# Substitutions in a minibinder against YdeE

The target is the predicted transcriptional regulator YdeE from Bacteroidota, possibly a single domain of it.

Target sequence: MTTTSFNEFHVIGLSVRTRNEDQHITQDIQNLWKKFIDQGTVHTIPNRIEDTMYGIYTDYENGPAGYYTAIVGYKVSTLDNIPEGLVGTTIKDGNYSKFIAKGDVTKDAIPNTWANIWKSDLDRKYTTDFEVYDNRAMDPTNAEVDIFVAVE

Starting binder sequence: MKEELEEIAEFMQALKRMIKPLMKEIKKAKKKVEELEKKVEENPEDEELIEELEKAQEKLSYLQEVLFFATIGLAFMLEAYNALAKKMEKEQ

Every structure and every effect on binding here is computed, not measured.

## L15Q+E79Q

Our first candidate, L15Q+E79Q, makes no predicted difference, so the starting design remains the incumbent, our best so far. On the binder's first helix, Gln15 only grazes the target's Trp33, where leucine rested. On its second helix, Gln79 reaches the target's Trp114. The changes may offset each other.

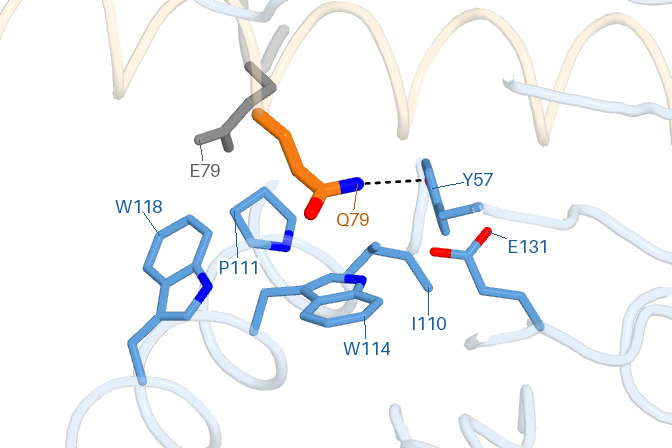
E79Q, with the old side chain gray, the new one orange and target residues blue, including Pro111, Trp114 and Trp118. Dashes in these pictures mark polar contacts in a single prediction; a bond that most other predictions lack is treated as absent in the text.

## E4K+E65L+F68Y

E4K+E65L+F68Y brings a large predicted loss. The candidate has no reliable placement, so we have only the old contacts. Binder Glu4 hardly meets the target, but Glu65 hydrogen-bonds to the target's His43 and Tyr74 and pairs with its Arg48, which leucine cannot do. Binder Phe68 lies against the target's Met53, Tyr133 and Met138. We cannot single out a cause.

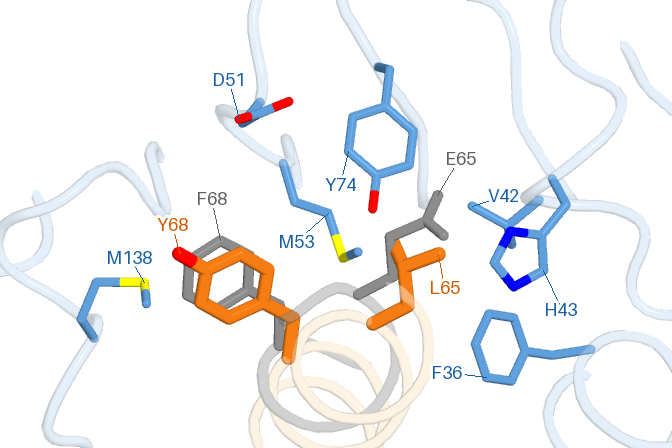
E65L+F68Y with target Phe36, His43, Met53, Tyr74 and Met138.

## F69I+I72F

With F69I+I72F we get a predicted gain and a new incumbent. An aromatic ring effectively moves one turn along the second helix. Binder Ile69 keeps the target's Trp33 and Phe36 and adds Ile37, while giving up others, including Met53. Binder Phe72 keeps the target's Val72 and Tyr133 and now covers Gly55. Glycine has no side chain, which plausibly leaves room for a ring, but the credit belongs to the pair.

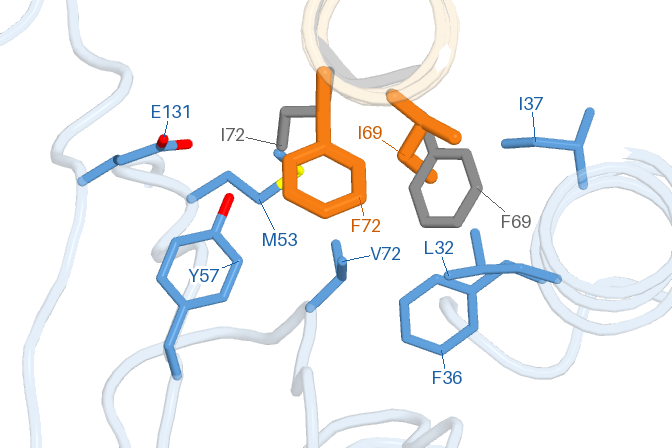
F69I+I72F with target Phe36, Ile37, Met53 and Val72.

## E65L+E79V

E65L+E79V comes out as a predicted loss. Binder Leu65 still touches the target's Val42 and Tyr74, but the salt bridge to Arg48 is gone. Binder Val79 keeps the target's Trp118 and adds Pro111. The missing charge pair is the likelier explanation, though it is not isolated.

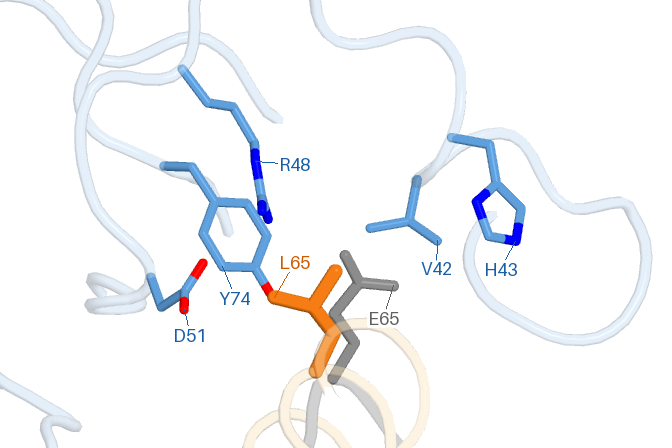
E65L with target Val42, His43, Arg48 and Tyr74.

## F11L+F68Y

For F11L+F68Y, the predicted loss is large. Binder Phe11 spans Thr26, Ile29 and Gln30 on a target helix, whereas the smaller leucine reaches only Gln30. Binder Tyr68 preserves phenylalanine's contacts, and its hydroxyl adds a hydrogen bond to the backbone of the target's Asp134. Thinner packing at position 11 may be the cost, though the hydroxyl could also contribute.

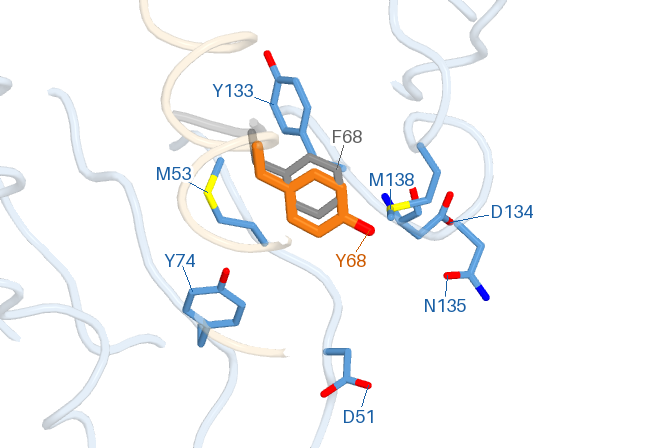
F68Y with target Met53, Tyr133, Asp134 and Met138.

## E4K+K87R

E4K+K87R leaves predicted binding about level, and the incumbent stays. Binder Lys4 adds a hydrogen bond to the backbone of the target's Gln23, and binder Arg87 forms a salt bridge with the target's Glu21. Both sit near the binder's ends, where competition from water may make such bonds worth little.

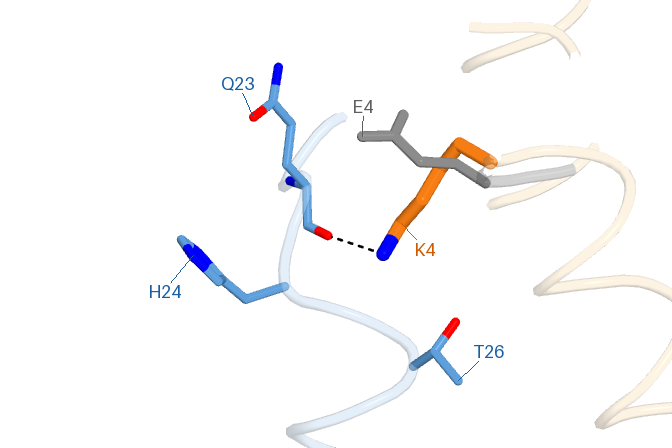
E4K with target Gln23, His24 and Thr26.

## E4R+I19V+I69K

A large predicted loss follows E4R+I19V+I69K, with no dependable model of the complex. In the incumbent, binder Glu4 rests on the target's Gln23, and binder Ile19 just brushes its Pro140. Binder Ile69, however, sits against the target's Trp33, Phe36 and Ile37. Putting a charge into that hydrophobic patch is the natural suspect.

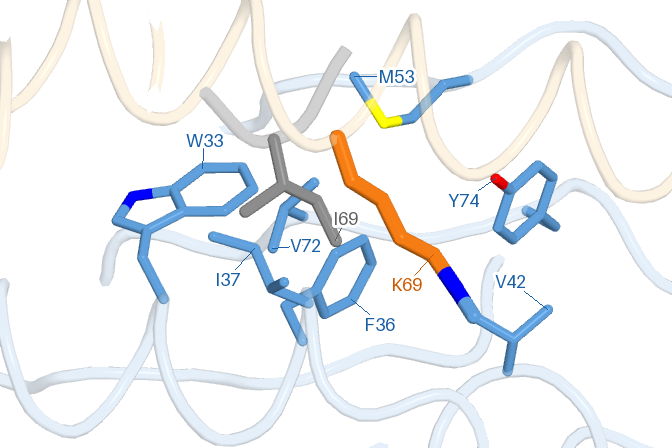
I69K with target Trp33, Phe36 and Ile37.

## Y62F+F68N+I69V

Y62F+F68N+I69V also gives a large predicted loss. Binder Phe62 lets go of the target's His43, and binder Val69 falls short of its Ile37. The small, polar Asn68 retains only the target's Met53, abandoning Tyr133, Asp134, Ala137 and Met138. Other binder residues lose Met138 too, suggesting that this side loosens without the ring.

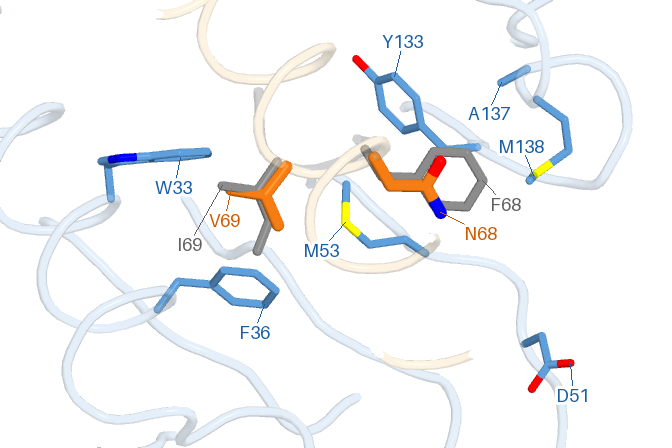
F68N+I69V with target Trp33, Phe36, Met53, Tyr133 and Met138.

## M18A+F76H+M77L

The result for M18A+F76H+M77L is a large predicted loss. Binder Ala18 no longer reaches the target's Trp33, and Leu77 keeps the target's Ile29 but drops Thr26. Binder Phe76 nestles among the target's Thr18, Ile25, Ile29, Tyr57 and Tyr68; histidine keeps only Ile29 and Tyr57. Its new hydrogen bond to Tyr57 apparently cannot make up for the packing these substitutions remove.

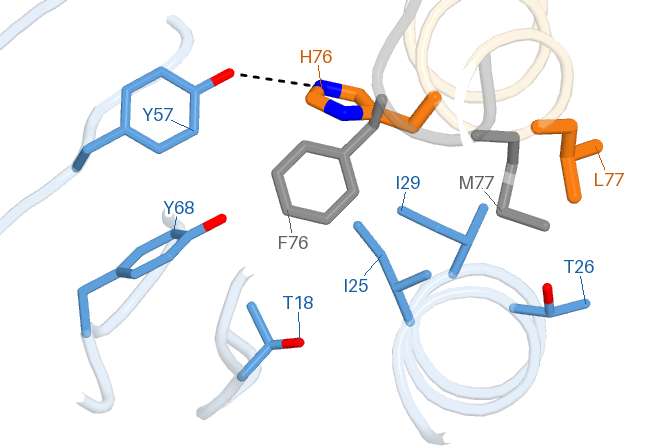
F76H+M77L with target Thr18, Ile25, Thr26, Ile29, Tyr57 and Tyr68.

## L67E+F76V

L67E+F76V produces a large predicted loss and no trustworthy arrangement of the chains. Glutamate puts a charge where binder Leu67 touches the target's Met138 and Pro140, and valine is probably too short to fill the space of binder Phe76. Either could be responsible.

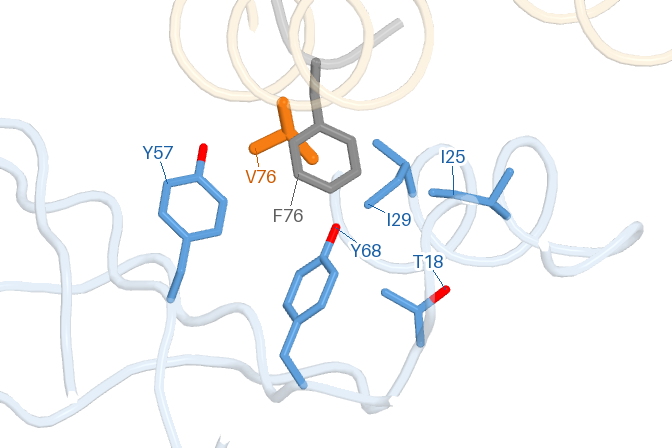
F76V with target Thr18, Ile25, Ile29, Tyr57 and Tyr68.

## S61M+M77L+N82R

S61M+M77L+N82R delivers a predicted gain and becomes the incumbent. Binder Met61 only skims the target's His43, Arg48 and Asp51, and Leu77 again drops the target's Thr26. At binder position 82, asparagine had no lasting partner, while the longer, positive arginine pairs with the target's Asp108 and hydrogen-bonds to its Asn112. That reach plausibly explains the gain. We also learn that M77L can be tolerated.

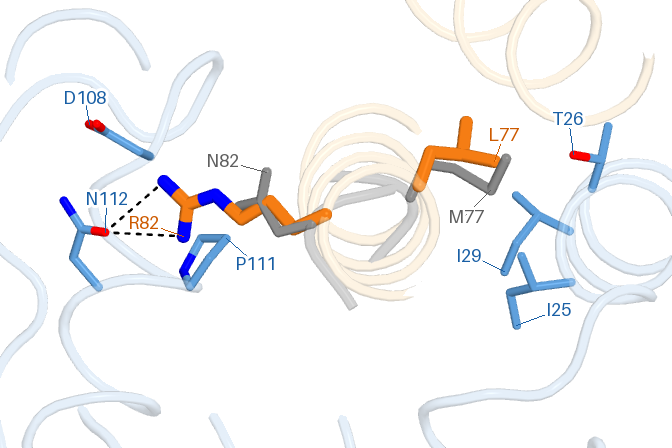
M77L+N82R with target Thr26, Ile29, Asp108 and Asn112.

## E4M+F68Y

With E4M+F68Y, predicted binding holds steady, and we keep the incumbent. Binder Met4 touches the target's Gln23, as glutamate did. Binder Tyr68 again retains the ring's contacts and bonds to the backbone of the target's Asp134. Tyrosine thus appears acceptable in this background, which points the earlier losses toward its companion substitutions without settling the matter.

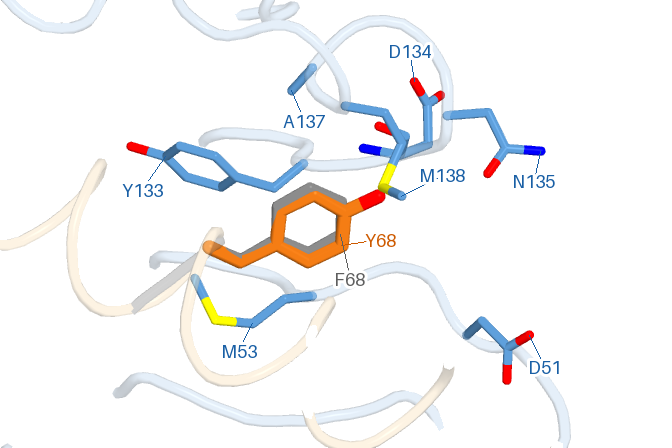
F68Y with target Met53, Tyr133, Asp134, Ala137 and Met138.

## E65D+T71L+E79K

From E65D+T71L+E79K comes a predicted gain, and this candidate takes over as incumbent. Binder Asp65 keeps the salt bridge to the target's Arg48, while its hydrogen bond shifts from His43 to Tyr74. Binder Leu71 adds the target's Pro140 to Val105 and Tyr133, a largely nonpolar setting that should suit leucine.

Position 79 reverses its charge. Where glutamate touched the target's Trp118, lysine lies along Pro111 and Trp114, hydrogen-bonds to Tyr57 and pairs with Glu131. Its hydrocarbon stem and charged tip both find partners, though any of the three substitutions may contribute.

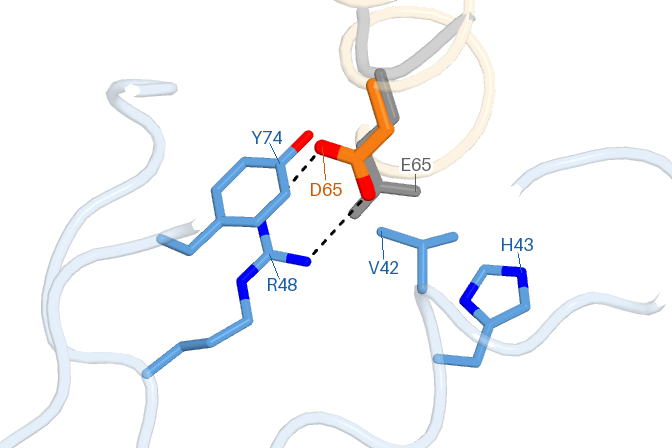
E65D with target Val42, His43, Arg48 and Tyr74.

## I19T+L71F+F76H

I19T+L71F+F76H registers a large predicted loss. Binder Thr19 weakens the contact with the target's Thr106, while the bulkier Phe71 gains Thr106 and Ala137. Binder His76 loses the target's Thr18 and Ile25, and the bridge from binder Lys79 to target Glu131 disappears. Histidine again seems a poor match for this pocket, although crowding at position 71 could also matter.

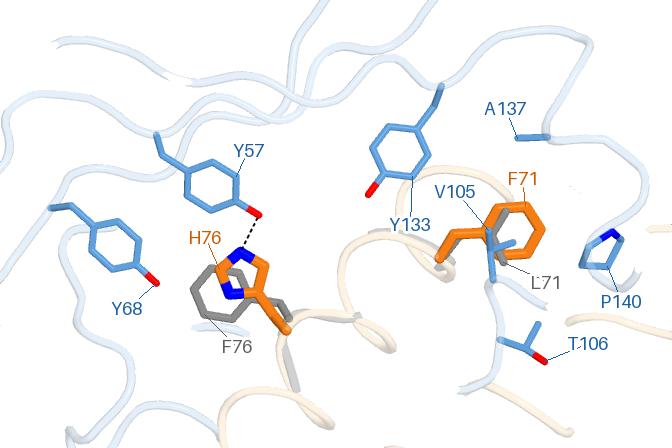
L71F+F76H with target Tyr57, Tyr68, Val105, Thr106, Tyr133 and Pro140.

## Y62F+L78K

Y62F+L78K is essentially a predicted tie, so the incumbent stands. This time binder Phe62 keeps the target's His43 and adds Ile37 and Val42. Binder Lys78 stays against the target's Pro111 and turns leucine's contact with Asp108 into a salt bridge. The contacts do not explain why nothing improves.

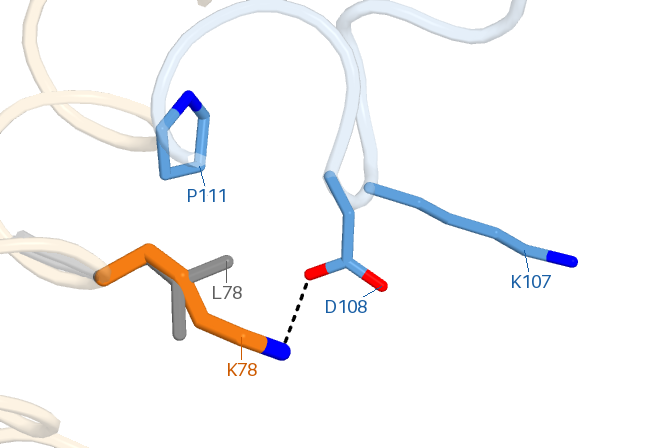
L78K with target Lys107, Asp108 and Pro111.

## The final design

The best design carries S61M+E65D+F69I+T71L+I72F+M77L+E79K+N82R. It shows a large predicted gain over the start, with a confidently modelled interface.

Final binder sequence: MKEELEEIAEFMQALKRMIKPLMKEIKKAKKKVEELEKKVEENPEDEELIEELEKAQEKLMYLQDVLFIALFGLAFLLKAYRALAKKMEKEQ

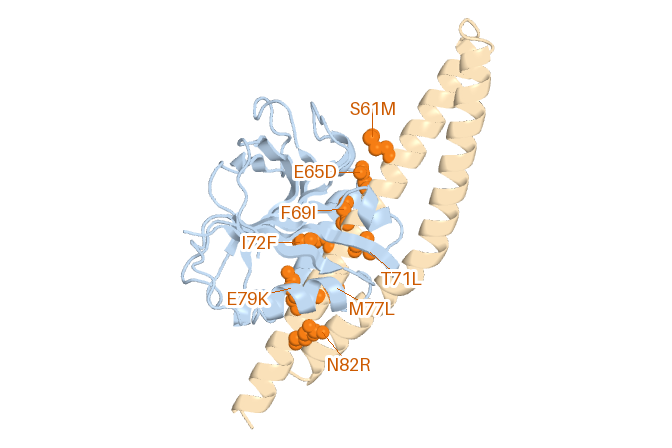
The final complex, with the target pale blue, the binder pale orange and side chains changed from the start as orange spheres.

## What the predictions favor

The predictions favor a hydrophobic face on the binder's second helix. It has an aromatic ring at 68 against the target's Met53, Tyr133 and Met138, isoleucine at 69 against Trp33, Phe36 and Ile37, and leucine at 71 against Val105 and Pro140. Phenylalanine at 72 covers the target's Gly55, and another at 76 sits among Ile25, Ile29, Tyr57 and Tyr68. The first helix supports this face with Phe11 and Met18.

Around that core, they favor an acid at binder position 65 for the target's Arg48, lysine at 79 for its Glu131, and arginine at 82 near its Asp108 and Asn112. Extra polar bonds from binder positions 4, 78 and 87 show no clear benefit.

Since substitutions always came in groups, the warnings are inferences: avoid losing the acid at binder position 65, putting charges at 67 or 69, shrinking 11 or 18, removing the ring at 68, or replacing Phe76 with something smaller or more polar.